Interviewer: The target is a DUF961 domain-containing protein from Eubacteriales.

Target sequence: MKGLGQFRQFDWAGFSAGKAYQVVGVSDWLDRDTGKRLGKRVDVVITSDNTQYEHRNGEQFTNLYERLTFKIEGSAAVDVAIGDTVIPVDAVARCYGEYSNQLSIVCKGVQIVQPQQAMPKVKG

Starting minibinder: NFILFKLLKNKKNRKKVYKLFKFYKKLGKQVYKDYKNGKIGSEKDMQKAIDHFFRLFEQQLKEIAKNQ

In silico complex, binder last:
């Protein structure tokens, strides 16, 4: 049976549940071949990771402080700053790479959330 | 780092660079606290995160240089 891969979807909702994201960079999203601006890239790190992962041989791990990039298509303004806590809006993710251990994430935008709904800001 | 030296010649860029440095320094301190509290299981994973933040800082310096 051919063409099945195009219909596989990454469970973004399951993966993202229990996570918080903090913006560490904002840049233009450029087409590799033409250099045309496709939209914006919002680089984040995982600052809270309460997701339950499958155990393998009793090993436990976390993805705390791993980087993700939220790619936002089009000309919509992306009004976030480094240090903001965000969630992506309507994210669609796909695994890629030789070991399927990298995520391509496209979304309609990001929403700035209050620190109480994500990892709280530490005063000092 | 030639980009860092170039940016520090301009007073406006010094403020931007200092704010970025303080942000990544604070993030590195949070990584260390999470290591001490057992949220990060190994020193290797802590070092990986700190090295990653250094590379992100360099990337942001390049972005500031592009907007001059």

Designer: None of these binders has been made or assayed, so all structures and outcomes are predictions.

Interviewer: The first round changes the binder by Val31Phe/Arg55Asp. How does it fare?

Designer: The calculation favors it, and it becomes the baseline. In helix 2, the larger Phe31 rests against target Tyr65, as valine does. Position 55, in helix 3, reverses charge but has no lasting contact either way. Elsewhere, binder Ile40 meets target Leu64, and new hydrogen bonds join the binder's Gln30 backbone to target Tyr65 and binder Gln59 to target Arg67. Neither replacement can take sole credit.

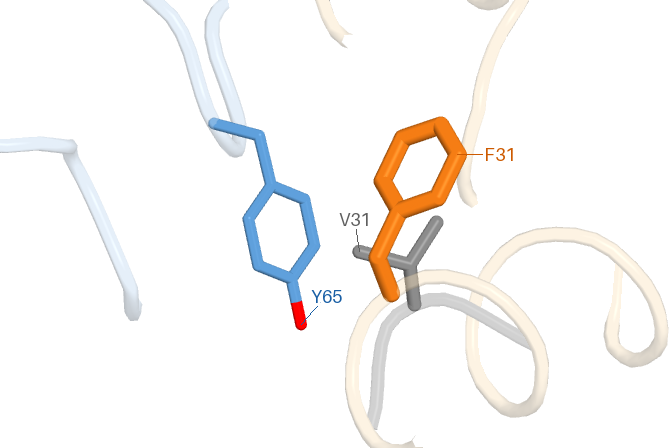
Val31Phe beside target Tyr65, with the old side chain gray, the new one orange and target residues blue. Here and below, any dashes link polar atoms that lie close in one sampled model; some don't hold up in repeat predictions, and the text doesn't count them.

Interviewer: What happens with Phe23Leu/Glu63Ala?

Designer: It is strongly disfavored. The binder's Phe23, in helix 2, covers target Gln22, Val24, Ile82 and Gly83, whereas leucine reaches only Ile82. In helix 3, alanine gives up the glutamate's contact with target Ser27, and binder Gln60 loses its hydrogen bond to the target's Val26 backbone. Thinner coverage from both helices may explain the drop.

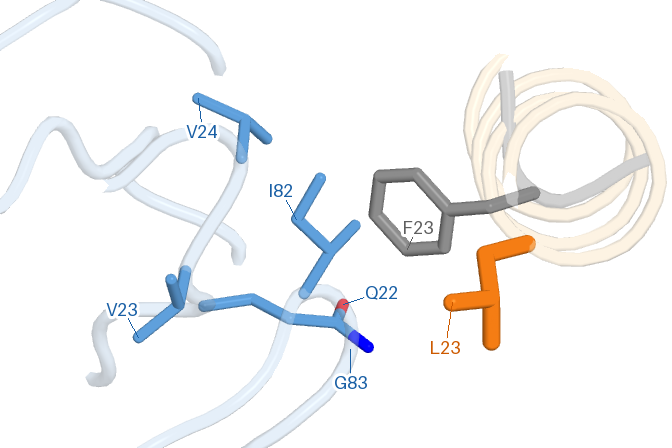
Phe23Leu with target Gln22, Val24, Ile82 and Gly83.

Interviewer: And Gln59Met/Lys66Gln, both in helix 3?

Designer: That pair is disfavored, so the baseline stands. Methionine cannot reproduce the glutamine's hydrogen bond to target Arg67 and only grazes the surface. Removing the positive charge at binder position 66 ends a salt bridge with target Asp28. Either lost polar link could matter.

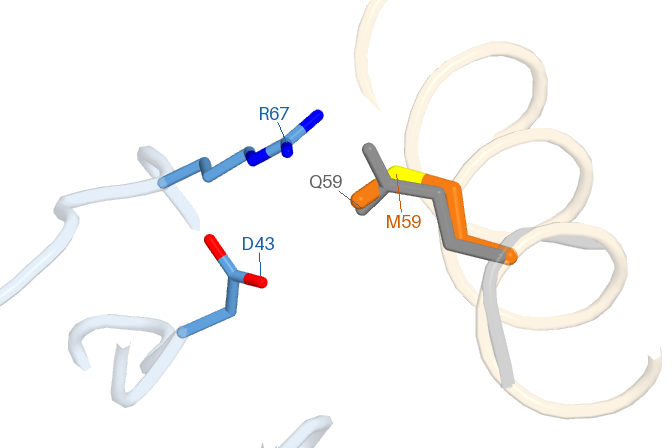
Gln59Met with target Asp43 and Arg67.

Interviewer: How about Phe23Gln/Leu56Asp?

Designer: The calculation disfavors it. In the baseline, Phe23 covers its patch while Leu56, in helix 3, lies against target Val24, Asp43 and Arg67. Neither new side chain holds a contact, and the binder sits differently. Polar groups are probably poor partners for the hydrophobic target Val24, which both old residues touch.

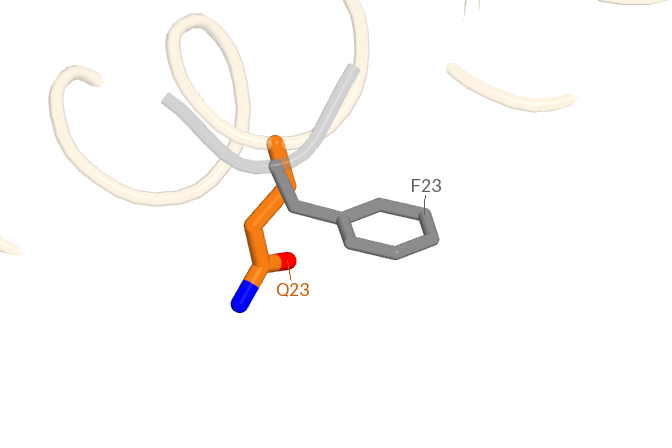
Phe23Gln, with the old binder overlaid on the new pose.

Interviewer: What does Lys48Ala/Asp55Tyr do?

Designer: It is disfavored too. Alanine removes the salt bridge from the binder's helix 3 to target Glu66, and the tyrosine finds no steady partner in return. Binder Ile40 also leaves target Leu64, and binder Leu56 leaves target Val24 and Asp43. The missing charge pair is a plausible cause.

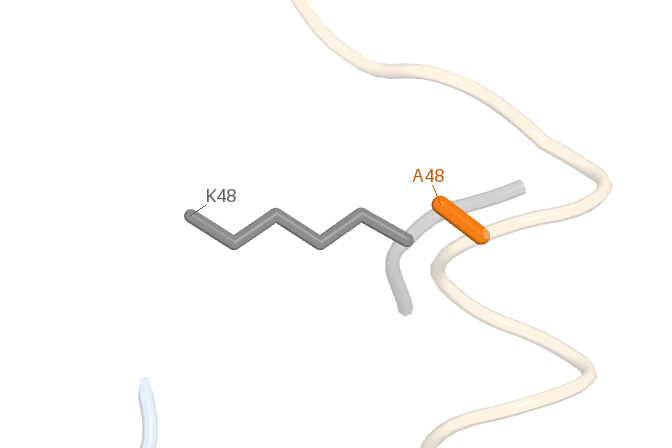
Lys48Ala, with the old binder superimposed on the new pose.

Interviewer: Where does Leu56Trp/Gln59Trp come out?

Designer: Disfavored against the baseline. Both rings reach the target: Trp56 touches its Val24, Val45 and Arg67, and Trp59 its Gly25 and Asp43. But the binder shifts, losing the hydrogen bonds from position 59 to target Arg67 and from its Tyr24 to the target's Val24 backbone. The added bulk seems to come at the expense of polar links.

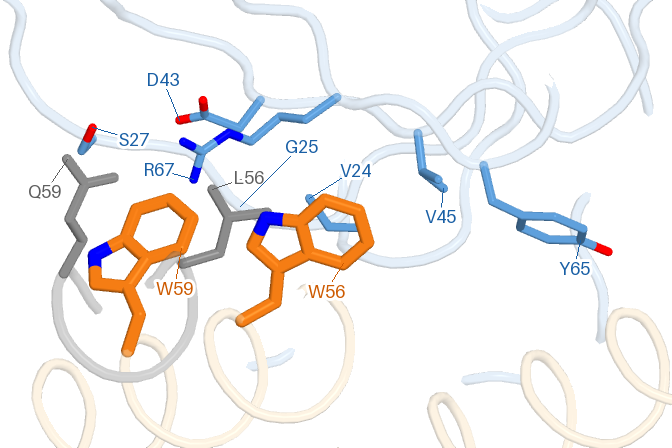
Leu56Trp/Gln59Trp with target Val24, Gly25, Asp43, Val45 and Arg67.

Interviewer: What about Gln59Gly/Lys66Glu?

Designer: This round is also disfavored. Glycine has no side chain to bond with target Arg67 and tends to loosen a helix. Glutamate puts a negative charge where lysine pairs with the negative target Asp28, and that contact disappears. So does binder Gln60's hydrogen bond to target Val26.

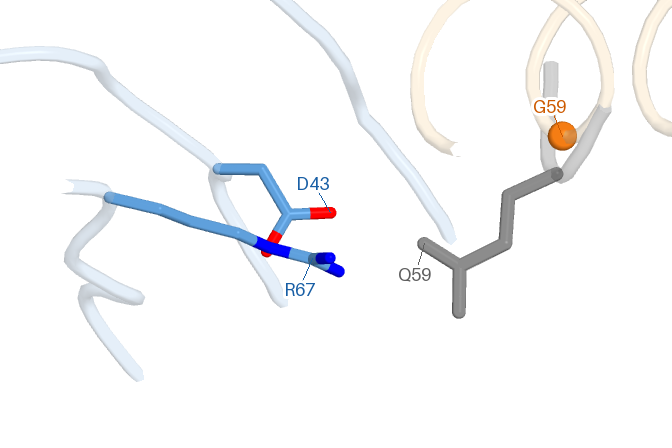
Gln59Gly with target Asp43 and Arg67.

Interviewer: How does the calculation treat Gln60Trp/Glu63Gln?

Designer: It disfavors them heavily. In the baseline, binder Gln60 fits against target Gly25 and Ile82 while bonding to the Val26 backbone, and binder Glu63 touches target Ser27. The variant has no reliable predicted placement, so its contacts cannot be read. Tryptophan may be too large for the glutamine's place, but that is conjecture.

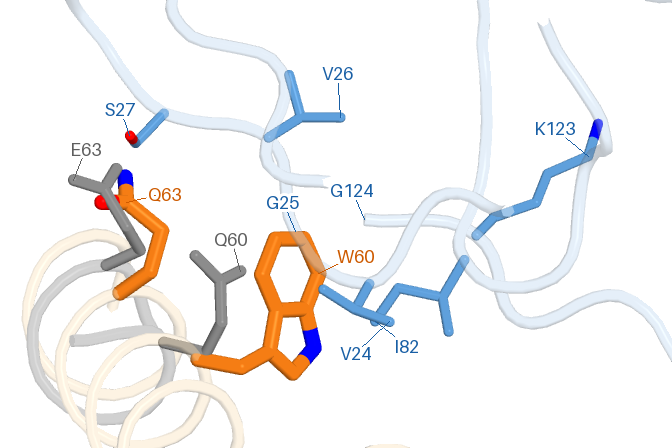
Gln60Trp/Glu63Gln with target Gly25, Val26, Ser27 and Ile82.

Interviewer: And Phe23Leu/Tyr24Phe, in helix 2?

Designer: The pair is disfavored. This time leucine keeps the target partners of Phe23. Binder Phe24 leans on target Val24 but lacks the hydroxyl to bond with its backbone. Farther off, binder Lys48 loses its salt bridge to target Glu66, and binder Leu56 slips from target Val24 and Asp43, so the hydroxyl may be only part of the cost.

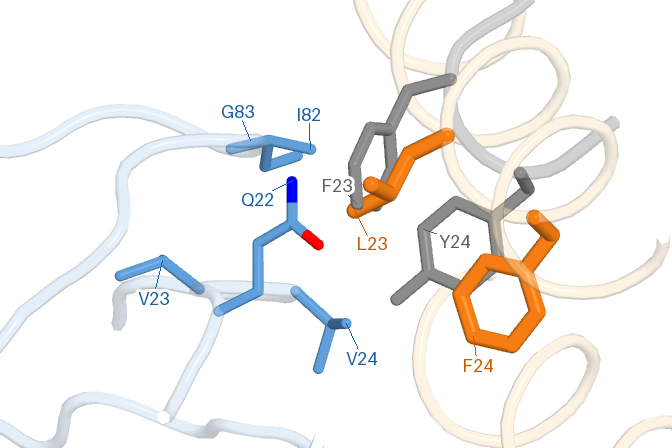
Phe23Leu/Tyr24Phe with target Gln22, Val24, Ile82 and Gly83.

Interviewer: What comes of Leu27Tyr/Phe31Tyr, in the same helix?

Designer: The calculation disfavors it. Tyr27 keeps the leucine's contacts with target Val45 and Tyr65 and adds Met119, while binder Tyr31 stays on target Tyr65. Their neighbors lose out: the binder's Gln30 backbone and Phe53 let go of that tyrosine, and its Asp34 leaves target Leu64. The larger, more polar side chains may disturb the local fit.

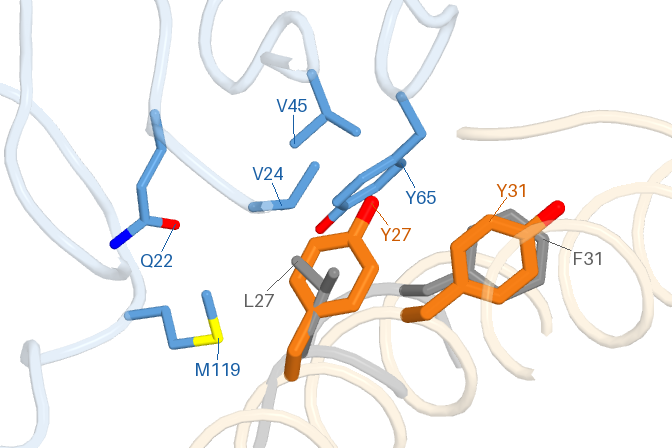
Leu27Tyr/Phe31Tyr with target Val45, Tyr65 and Met119.

Interviewer: How does Tyr24Phe/Phe53Leu do?

Designer: It is disfavored by a wide margin. Position 24 again loses its hydrogen bond, now only brushing target Val24. In helix 3, leucine fails to keep the phenylalanine's contact with target Tyr65. A new hydrogen bond from binder Gln59 to target Asp43 apparently cannot offset losses at two sites.

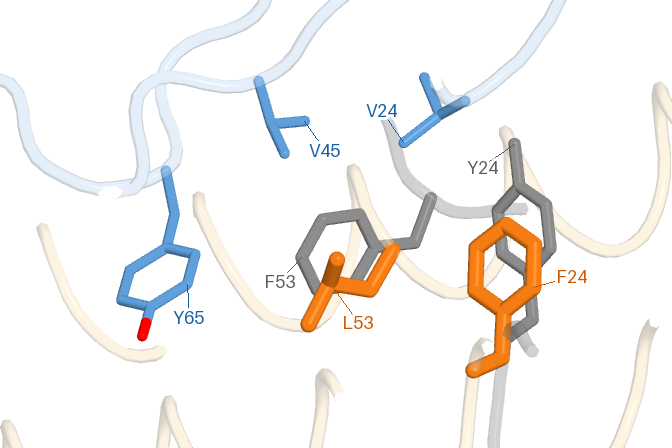
Tyr24Phe/Phe53Leu with target Val24, Val45 and Tyr65.

Interviewer: And Phe23Val/Tyr24Lys?

Designer: The calculation is roughly indifferent, and the baseline stays. Valine only skims the phenylalanine's patch, and lysine drops the bond to target Val24. The binder shifts, bringing its Lys19, Leu20 and Leu27 onto target Ile82, Val24 and Thr47, respectively. That may compensate, but the salt bridge to target Glu66 also goes, and the contacts do not fully explain the tie.

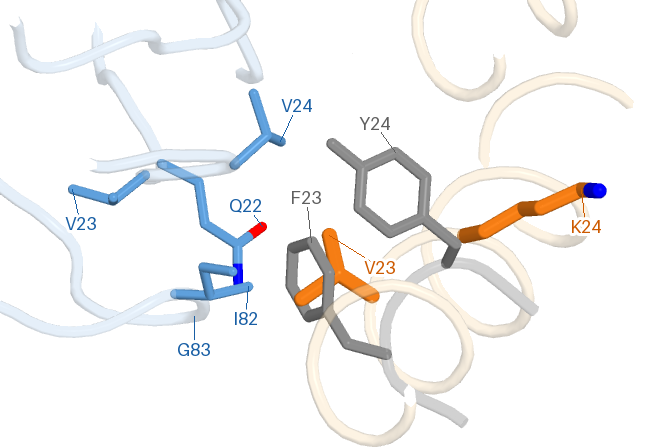
Phe23Val/Tyr24Lys with target Gln22, Val24, Ile82 and Gly83.

Interviewer: What is the result for Leu20Phe/Asp34Glu, both in helix 2?

Designer: They are strongly disfavored. In the baseline, binder Leu20 hardly reaches target Ile82, while binder Asp34 lies against target Leu64 and Tyr65 and hydrogen-bonds to the latter. The variant cannot be placed with confidence. Glutamate's extra carbon might misalign that bond, or the new ring might crowd the interface.

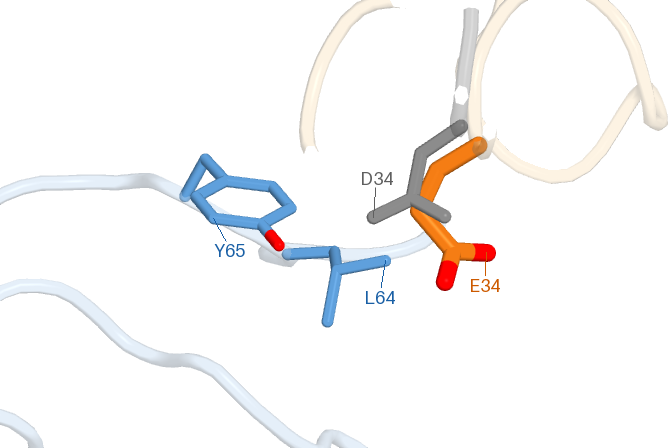
Asp34Glu with target Leu64 and Tyr65.

Interviewer: What about Gln30Arg/Phe31Val?

Designer: This pair is favored and becomes the baseline. Like glutamine, Arg30 hydrogen-bonds to target Tyr65, but the longer side chain also reaches from helix 2 to target Thr47 and bonds to its backbone. Binder position 31 returns to valine and still touches target Tyr65, so that contact needs no ring. The added backbone bond may outweigh the loss of binder Ile40 from target Leu64 and binder Phe53 from target Tyr65, though the replacements are not separated.

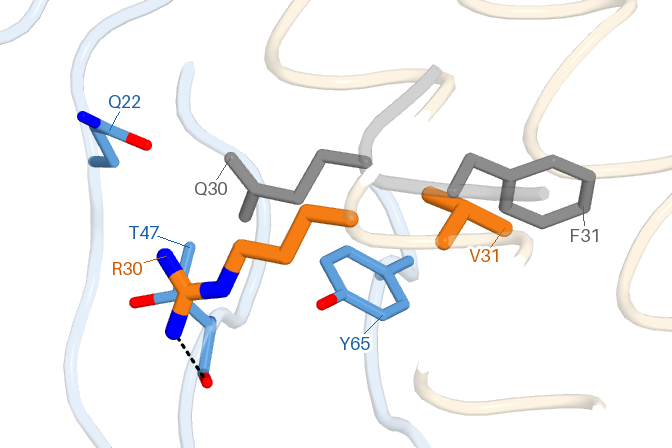
Gln30Arg/Phe31Val with target Gln22, Thr47 and Tyr65.

Interviewer: How does Arg30His/Phe53Trp compare with that?

Designer: It is sharply disfavored. The shorter histidine loses the hydrogen bonds to target Thr47 and Tyr65. Tryptophan makes no stable contact, where phenylalanine lightly touches target Val45 and Tyr65, and binder Gln59 loses its bond to target Arg67. This fits a role for arginine's reach, although the tryptophan may share the blame.

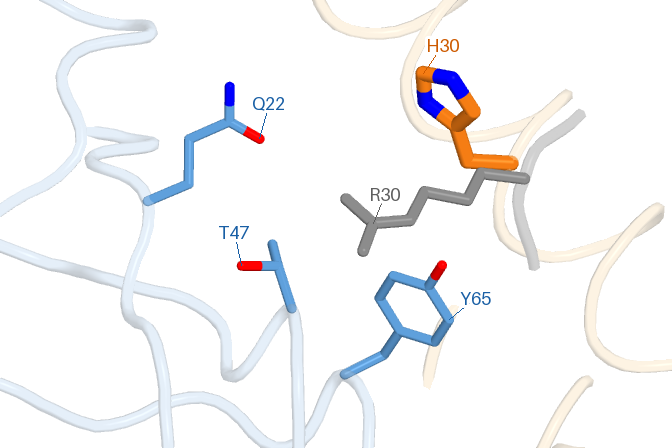
Arg30His with target Gln22, Thr47 and Tyr65.

Interviewer: And Lys48Arg/Leu56Ala?

Designer: The calculation favors the pair, and both enter the baseline. Arginine keeps the salt bridge to target Glu66 and also lies against that residue. Alanine retains target Val24 but gives up Asp43 and Arg67. Binder Ala49 now meets target Tyr65, and binder His52 meets target Glu66 and Arg67, although binder Gln59 loses its hydrogen bond. A smaller residue at 56 may let helix 3 settle closer, but the arginine could matter just as much.

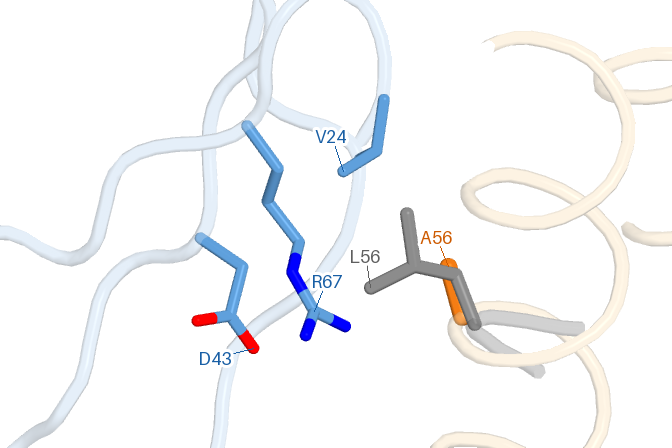
Leu56Ala with target Val24, Asp43 and Arg67.

Interviewer: Which design comes out best overall?

Designer: The one carrying Gln30Arg/Lys48Arg/Arg55Asp/Leu56Ala, with position 31 back at valine. It is strongly favored over the start, and its interface is predicted with confidence.

Its sequence: NFILFKLLKNKKNRKKVYKLFKFYKKLGKRVYKDYKNGKIGSEKDMQRAIDHFFDAFEQQLKEIAKNQ

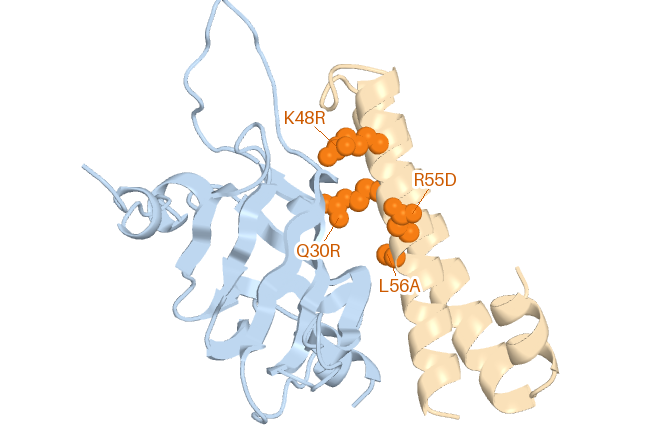
The final complex, with the target pale blue, the binder pale orange and side chains that differ from the start as orange spheres.

Interviewer: So what does this target want from a binder?

Designer: The predictions favor nonpolar contact around target Val24 and Tyr65, together with hydrogen bonds to the target's backbone. Since replacements come in pairs, each single-position preference is an inference.

On binder helix 2, they favor an aromatic Phe23 over the target's Val24 and Ile82, a Tyr24 hydroxyl for its Val24 backbone, and a long Arg30 for its Thr47 backbone. Target Tyr65 is met by the binder's compact Val31, short hydrogen-bonding Asp34 and loop residue Ile40.

On helix 3, they favor positive charges at 48 and 66, facing target Glu66 and Asp28. Between them, binder Phe53 covers target Val45, a modest nonpolar residue at 56 meets target Val24, and binder Gln60 bonds to the target's Val26 backbone.

The predictions argue against tryptophan at binder positions 53, 56, 59 or 60, aspartate at 56, and removing either positive charge. Changing binder Phe23 or Tyr24 is usually disfavored and at best breaks even, with a shifted pose. Added bulk that costs existing hydrogen bonds is best avoided.